# Binder design on the surface of Cas2

The binder, a 70-residue helical minibinder, covered a patch of the CRISPR-associated endoribonuclease Cas2 where strands displayed hydrophobic side chains, bordered by charged residues and a helix. All structures and binding effects described here were computed, and none was tested by experiment.

Target sequence: MQVLLIYDIPSDRLRNRVADLCLDYGLERIQYSAFAGELQRTHQEELMLRIKKRLGKQPGDVRLVPICQRDWMARLERLKPTGGDRPAPGTSPMSGRRGRRG

Starting binder: MTNREWAERIFARADRLAESGKASRRAVMQVRQAAALILLLGIPLPREPETDEELIRLAREYVEEWERRQ

The two are predicted to dock like this:
């Protein structure tokens, strides 16, 4: 299951700890305040509990939202390395690009 | 303007909203969520918001529409 995790955490130290937790669970940073990736439901629940524990009473907000398969597949199609815009289905020129980073 | 550039501008506006104290934390989080979705989905806001109030409204509508389709 694919997820988006976003946060607004004023403390730099606490924000870095939360980012480290996201990385430990295999999420990829997509922006300074946002992570995304595949995470099973039990691990989603565990991650959010650990984040809330780290936040404690300090100011901060964290939201984890599921991304449906359709939206996630559209993202993967946009990231394909084609040397141009979106290719037509079934005509992907994969050999023209190197690497998994896009 | 690319979708990444769009999303980054909206993230930056969310940061300024949070610093200003003029918007609730909930509103700031909705703007961040909209920016993240723009980055992931490649579908921008329907227009460039001219004011912070319009930004918040457009982001809320964007997120609510997206949630309806989940």
């Amino acid at each position: 299951m694919q997820v988006l995790l976003i946060y607004d955490i004023p403390s730099d130290r606490l924000r870095n700890r939360v980012a480290d937790l996201c990385l430990d669970y295999g999420l990829e940073r997509i922006q300074y305040s946002a992570f995304a990736g595949e995470l099973q439901r039990t691990h989603q629940e565990e991650l959010m509990l650990r984040i809330k524990k780290r936040l404690g009473k300090q100011p901060g907000d964290v939201r984890l939202v599921p991304i449906c398969q359709r939206d996630w597949m559209a993202r993967l199609e946009r990231l394909k390395p084609t040397g141009g815009d979106r290719p037509a289905p079934g005509t992907s020129p994969m050999s023209g690009r190197r690497g998994r980073r896009g | 303007m690319t979708n990444r550039e769009w999303a980054e501008r909206i993230f930056a506006r969310a940061d300024r909203l949070a610093e200003s104290g003029k918007a609730s934390r909930r509103a700031v989080m909705q703007v961040r969520q909209a920016a993240a979705l723009i980055l992931l989905l490649g579908i921008p806001l329907p227009r460039e918001p001219e004011t912070d109030e319009e930004l918040i409204r457009l982001a809320r509508e964007y997120v609510e529409e997206w949630e309806r389709r989940q």

The binder's second helix initially lay across the target's Leu4, Ile6 and Ile30, with arginines reaching the target's Asp8. Its first helix touched the target's Gln31, and its third met the target's Val65, Ile67 and Asp71. Each variant was compared with the reference, the best design up to that point.

## 1. A36G and L37D

With A36G and L37D, predicted binding became much worse, and no reliable pose emerged. The binder's Ala36 and Leu37 had both rested on the target's Leu4. Burying aspartate's charge there would probably be costly, although the pairing left each replacement's share unknown.

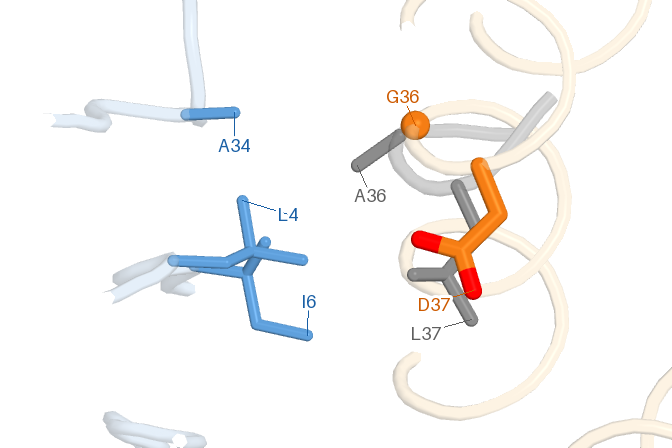
A36G and L37D overlaid on the earlier pose near target Leu4, Ile6 and Ala34, with old side chains gray, new ones orange and target residues blue. These views use one predicted model apiece and draw its polar contacts as dashes; only those that persist from model to model count as bonds in the text.

## 2. A36G

The A36G variant was expected to bind more tightly than the reference. Glycine only grazed the target's Leu4, but the binder shifted: its Phe11 reached the target's Ala34, and its Arg32 hydrogen-bonded to the backbone of the target's Tyr7, while its Leu40 lost some packing. Removing a methyl group may have let the helix settle better. This became the reference, and it implicated L37D in the preceding loss.

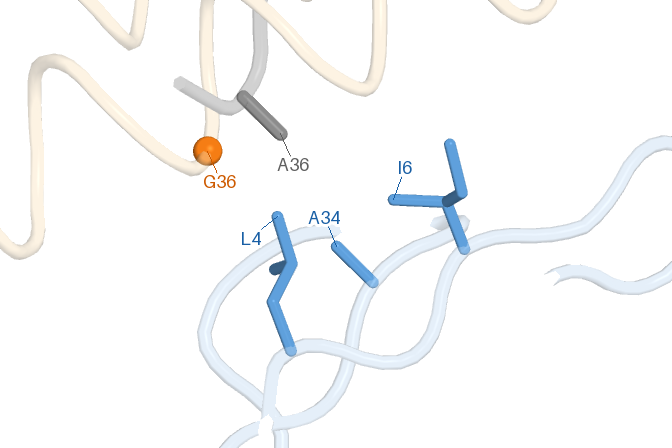
A36G near target Leu4, Ile6 and Ala34.

## 3. R32D and L39K

The R32D and L39K variant looked like a far worse binder in the model, with no dependable pose. The binder's Arg32 had formed a salt bridge with the target's Asp8, and its Leu39 had packed against the target's Ile30. Either an acid facing an acid or a charge on hydrophobic surface could have been responsible.

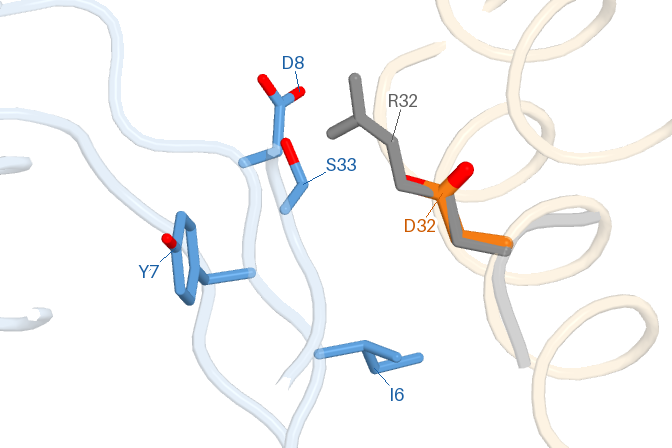
R32D overlaid on the earlier pose near target Ile6, Tyr7, Asp8 and Ser33.

## 4. Q33A and I43V

For Q33A with I43V, predicted binding improved. Alanine surrendered the binder Gln33's hydrogen bond to the target's Arg63 and only brushed the target's Leu4 and Ile6, but the binder's Gln30 took over as Arg63's partner. Val43, in a binder loop, made light contact with the target's Leu76 and Arg78, where isoleucine had made no steady contact. Smaller side chains may have eased the fit, though neither was tested alone. Both entered the reference.

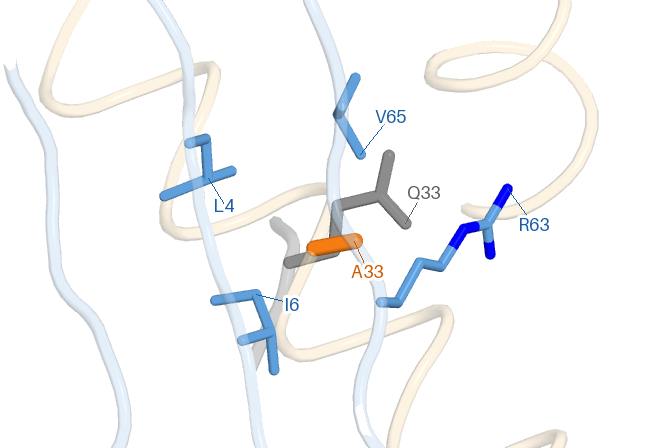
Q33A near target Leu4, Ile6, Arg63 and Val65.

## 5. A27G and L39Y

The A27G and L39Y variant was predicted to bind more tightly than the reference. Binder position 27 had no steady target contact before or after, while tyrosine, like leucine, packed on the target's Ile30. The pose shifted, and the binder's Arg25 packed against the target's Asp8 and Asp61. The broad ring may have suited Ile30, but glycine could also have contributed. Both replacements were carried forward.

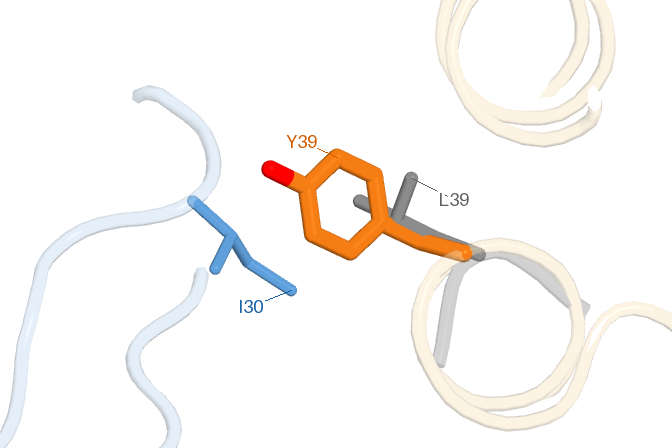
L39Y beside target Ile30.

## 6. L41Y

L41Y looked far worse than the reference in the prediction, and its placement was uncertain. The binder's Leu41 had nestled against the target's Ile67 and Trp72, with its backbone hydrogen-bonded to the target's Arg78. A long, rigid ring probably did not fit that space.

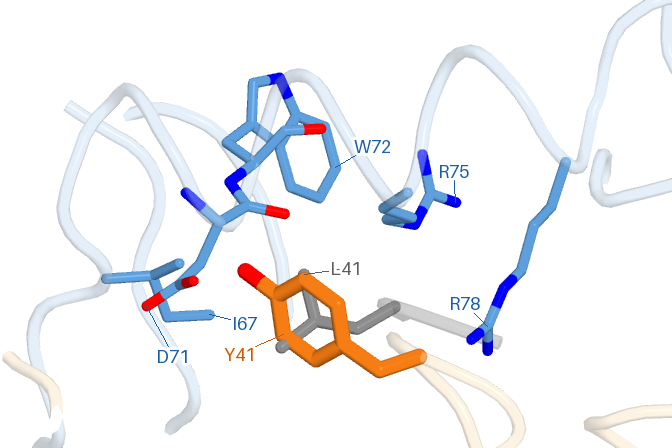
L41Y near target Ile67, Asp71, Trp72, Arg75 and Arg78.

## 7. L37F and Y39E

With L37F and Y39E, computed binding fell sharply. Phenylalanine kept leucine's contacts with the target's Leu4, Val65 and Ile67, and glutamate still touched the target's Ile30. However, the pose moved, and the binder's Leu41 and Val43 lost hold of the target's Arg78. Extra bulk, charge on a hydrophobic patch, or both may have displaced the helix.

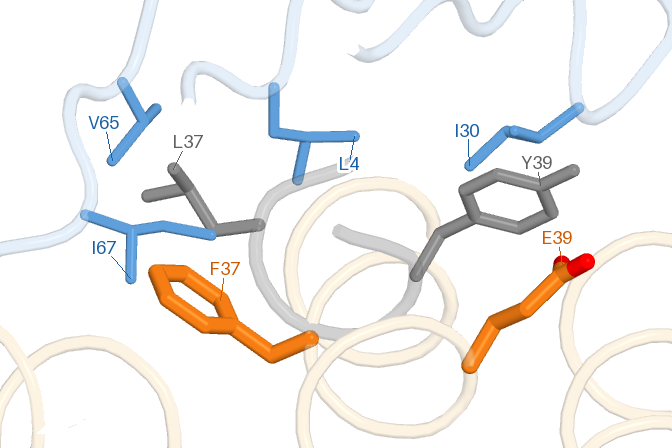
L37F and Y39E near target Leu4, Ile30, Val65 and Ile67.

## 8. R69H

The R69H variant was expected to bind about as well as the reference, which was retained. The binder's Arg69 had formed a salt bridge with the target's Asp71 but also lay near the target's positive Arg70. Histidine hydrogen-bonded to Asp71 instead, so the lost attraction and relieved repulsion may have canceled.

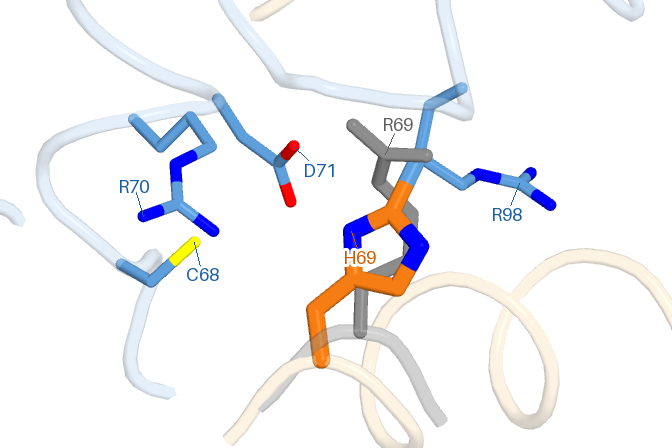
R69H near target Cys68, Arg70, Asp71 and Arg98.

## 9. M29D and G36I

The M29D and G36I variant appeared to be a much poorer binder, and modeling found no convincing pose. The binder's Met29 had spanned the target's Ile6 through Asp8 and Asp61 through Arg63. Aspartate offered less reach and put negative charge near those acids, while isoleucine added bulk where glycine had been favored. Either could have disrupted the fit.

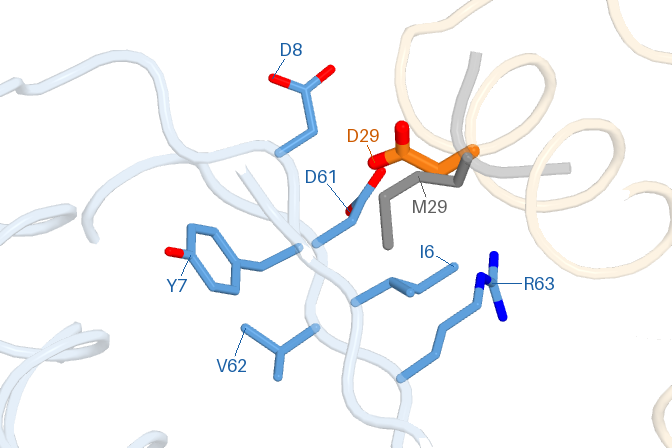
M29D near target Ile6, Tyr7, Asp8, Asp61, Val62 and Arg63.

## 10. F11L

For F11L, predicted binding dropped steeply, leaving no trustworthy pose. The binder's Phe11 had packed against the target's Gln31 and Ala34. Leucine preserved hydrophobicity, so the ring's shape or reach probably mattered.

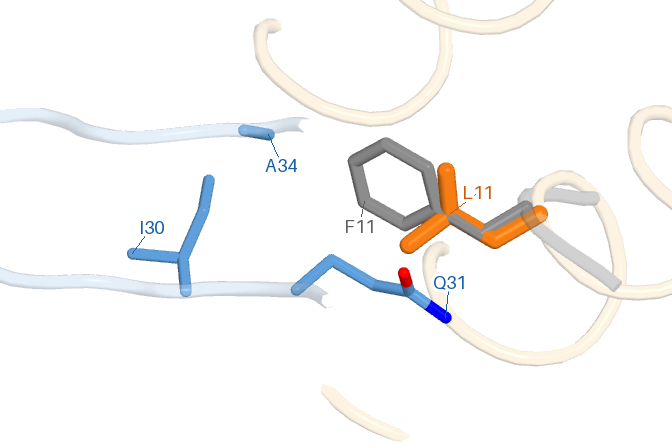
F11L overlaid on the earlier pose near target Ile30, Gln31 and Ala34.

## 11. F11Y and Q70N

The F11Y and Q70N variant was predicted to bind far less tightly than the reference. The pose shifted, and neither new side chain held a steady target contact. Gone were the binder Phe11's packing and the binder Gln70's hydrogen bonds to the backbone of the target's Pro66 and Cys68. The added hydroxyl or the shorter amide could have been at fault.

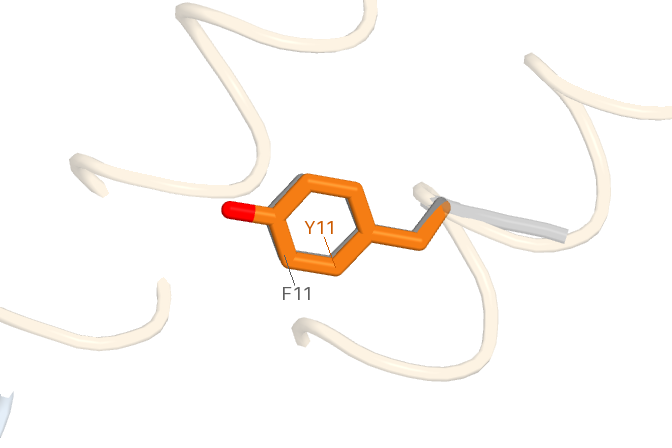
F11Y, with the old binder overlaid on the new pose and no target residue close enough to draw.

## 12. R25N and G42Q

R25N with G42Q looked like a worse binder in the model. The binder's Arg25 had formed salt bridges with the target's Asp8 and Asp61, whereas neutral asparagine merely grazed Asp8. The binder's Gln42 added packing on the target's Arg78 and Leu79. Lost charge pairing plausibly outweighed that gain, although the replacements were not separated.

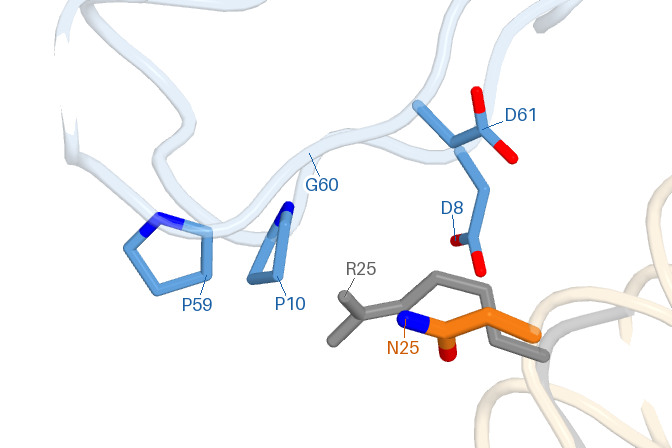
R25N near target Asp8, Pro10, Pro59, Gly60 and Asp61.

## 13. L37V and R69H

With L37V and R69H, predicted binding weakened. Valine only skimmed the target's Leu4 and lost leucine's contacts with the target's Val65 and Ile67. Histidine traded the salt bridge to the target's Asp71 for a backbone hydrogen bond with the target's Arg70. Since R69H alone had been neutral, underfilling binder position 37 was the likelier cause.

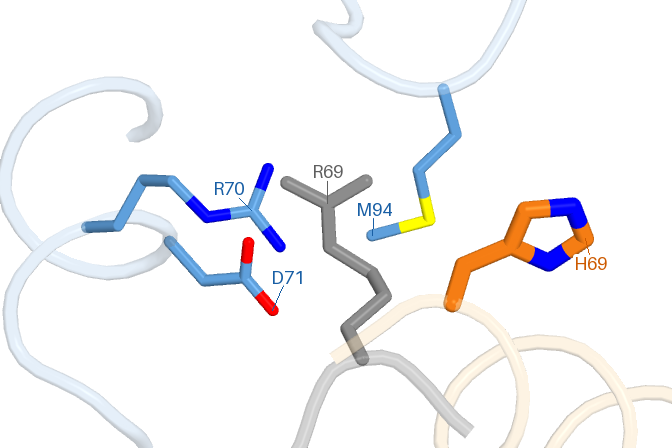
R69H near target Arg70, Asp71 and Met94.

## 14. R32E

The R32E variant was expected to bind less tightly than the reference. Glutamate still packed on the target's Ile6 but lacked arginine's salt bridge to the target's Asp8 and hydrogen bond to the target's Tyr7 backbone. The shifted binder picked up the target's Pro93 and Met94, apparently without compensating. Like the R32D pairing, this suggested that an acid was poorly suited to facing Asp8.

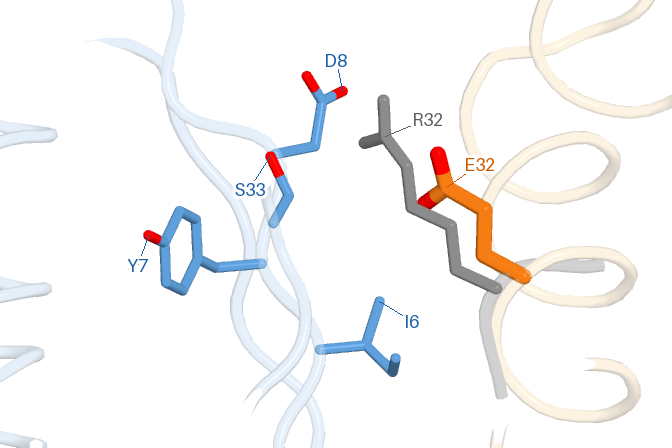
R32E near target Ile6, Tyr7, Asp8 and Ser33.

## 15. Q30A

Q30A looked neither better nor worse in the prediction, and the reference stood. The binder Gln30's hydrogen bond to the target's Arg63 gave way to a faint contact, while the binder's Gln70 gained packing on the target's Ile67 and Cys68. The bond appeared dispensable, perhaps because water could replace it.

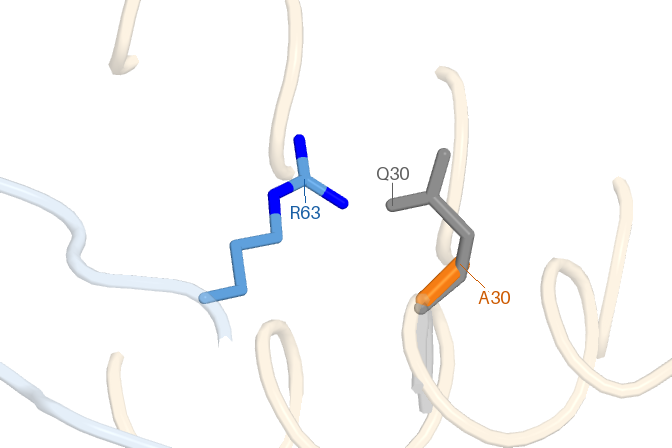
Q30A beside target Arg63.

## 16. F11Y and Q30E

For F11Y with Q30E, computed binding became far worse. Glutamate formed a salt bridge with the target's Arg63. Tyrosine kept contact with the target's Gln31 and hydrogen-bonded to the target's Ser33 backbone, but lost the target's Ala34. The binder's Arg32 also lost packing. F11Y had now appeared in two poor variants, which made its hydroxyl suspect without isolating it.

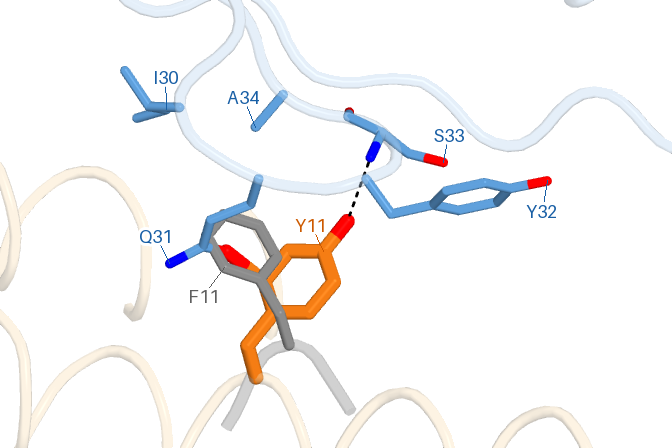
F11Y near target Ile30, Gln31, Tyr32, Ser33 and Ala34.

## 17. M29K and Q30L

The M29K and Q30L variant was predicted to bind much less tightly than the reference. Of methionine's broad footprint, lysine retained only the target's Ile6 and Asp61, and leucine lost the bond to the target's Arg63. Because Q30A had lost that bond harmlessly, the reduced packing at binder position 29 seemed the likelier cause.

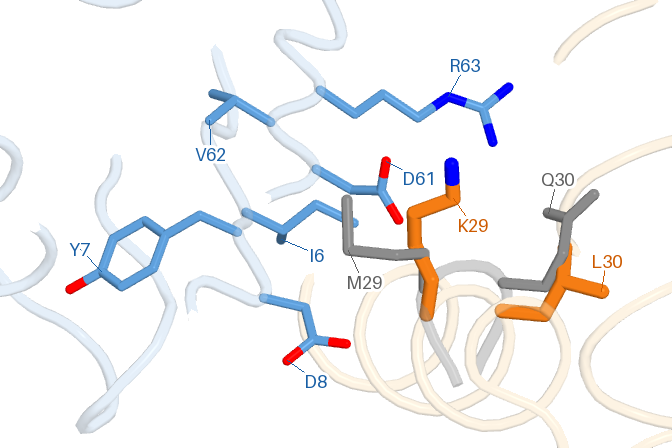
M29K and Q30L near target Ile6, Tyr7, Asp8, Asp61, Val62 and Arg63.

## 18. L40Q

L40Q looked like a far worse binder in the model. Glutamine kept leucine's contacts with the target's Ala36, Ile67 and Trp72 but lost the target's Leu4, and the binder's Leu41 and Val43 lost their links to the target's Arg78. A polar amide probably paid for shedding water in this hydrophobic pocket.

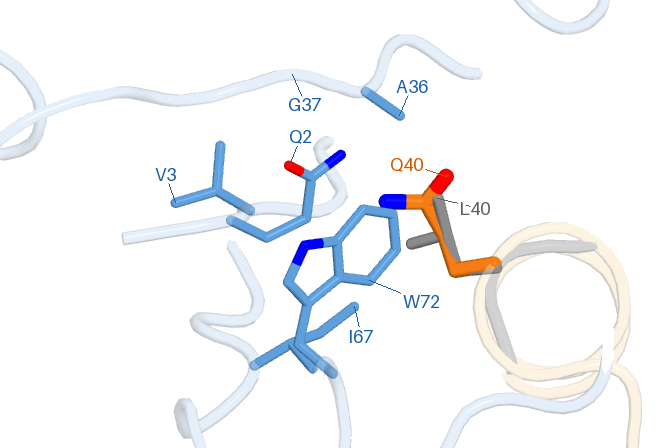
L40Q, with the old binder overlaid on the new pose, near target Gln2, Val3, Ala36, Gly37, Ile67 and Trp72.

## 19. L40Y and V43Y

With L40Y and V43Y, predicted binding deteriorated greatly, and no credible pose remained. The binder's Leu40 had occupied the hydrophobic pocket, and its Val43 had rested on the target's Arg78. Either tyrosine may have been too large.

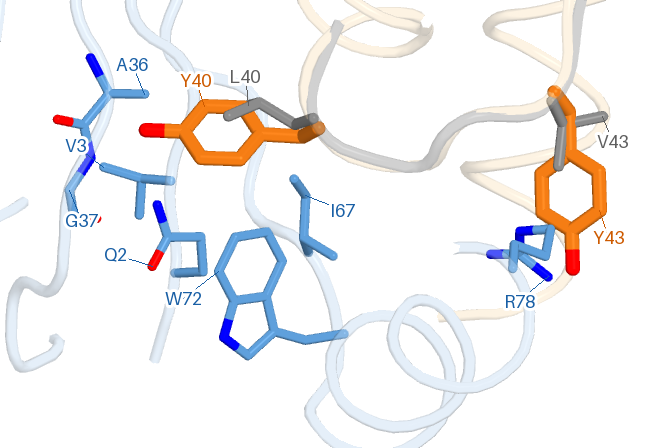
L40Y and V43Y overlaid on the earlier pose near target Gln2, Val3, Ala36, Gly37, Ile67, Trp72 and Arg78.

## The resulting design and its interface

The best design was variant 5, carrying A27G, Q33A, A36G, L39Y and I43V. It was predicted to bind far better than the starting design, with a confidently modeled interface.

Final binder: MTNREWAERIFARADRLAESGKASRRGVMQVRAAAGLIYLLGVPLPREPETDEELIRLAREYVEEWERRQ

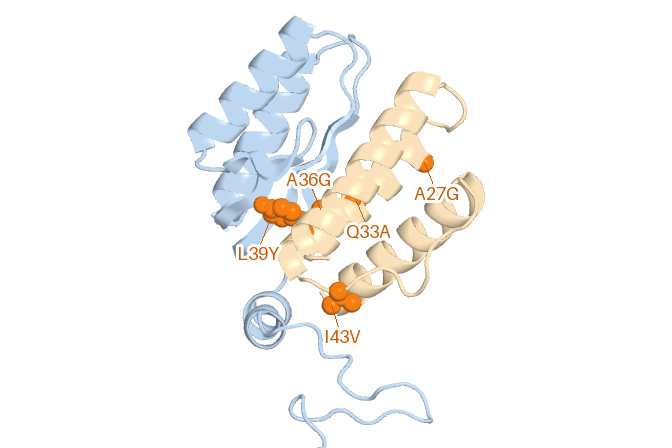
The final complex, with the target pale blue, the binder pale orange and side chains changed from the start as orange spheres.

The predictions favored a closely fitted hydrophobic center: binder leucines at 37, 40 and 41 against the target's Leu4, Val65, Ile67 and Trp72, methionine at 29 across the strands, and phenylalanine at 11 on the target's Gln31 and Ala34. They also favored glycine at binder position 36 and, with evidence only from paired replacements, alanine at 33, valine at 43 and tyrosine at 39 over the target's Ile30. Binder arginines at 25 and 32 complemented the target's Asp8 and Asp61, while positions 30 and 69 tolerated alanine and histidine, respectively.

The predictions argued against polar or charged groups in the hydrophobic center, aromatic rings in place of its leucines, any tested substitute for the binder's Phe11, and acids facing the target's Asp8.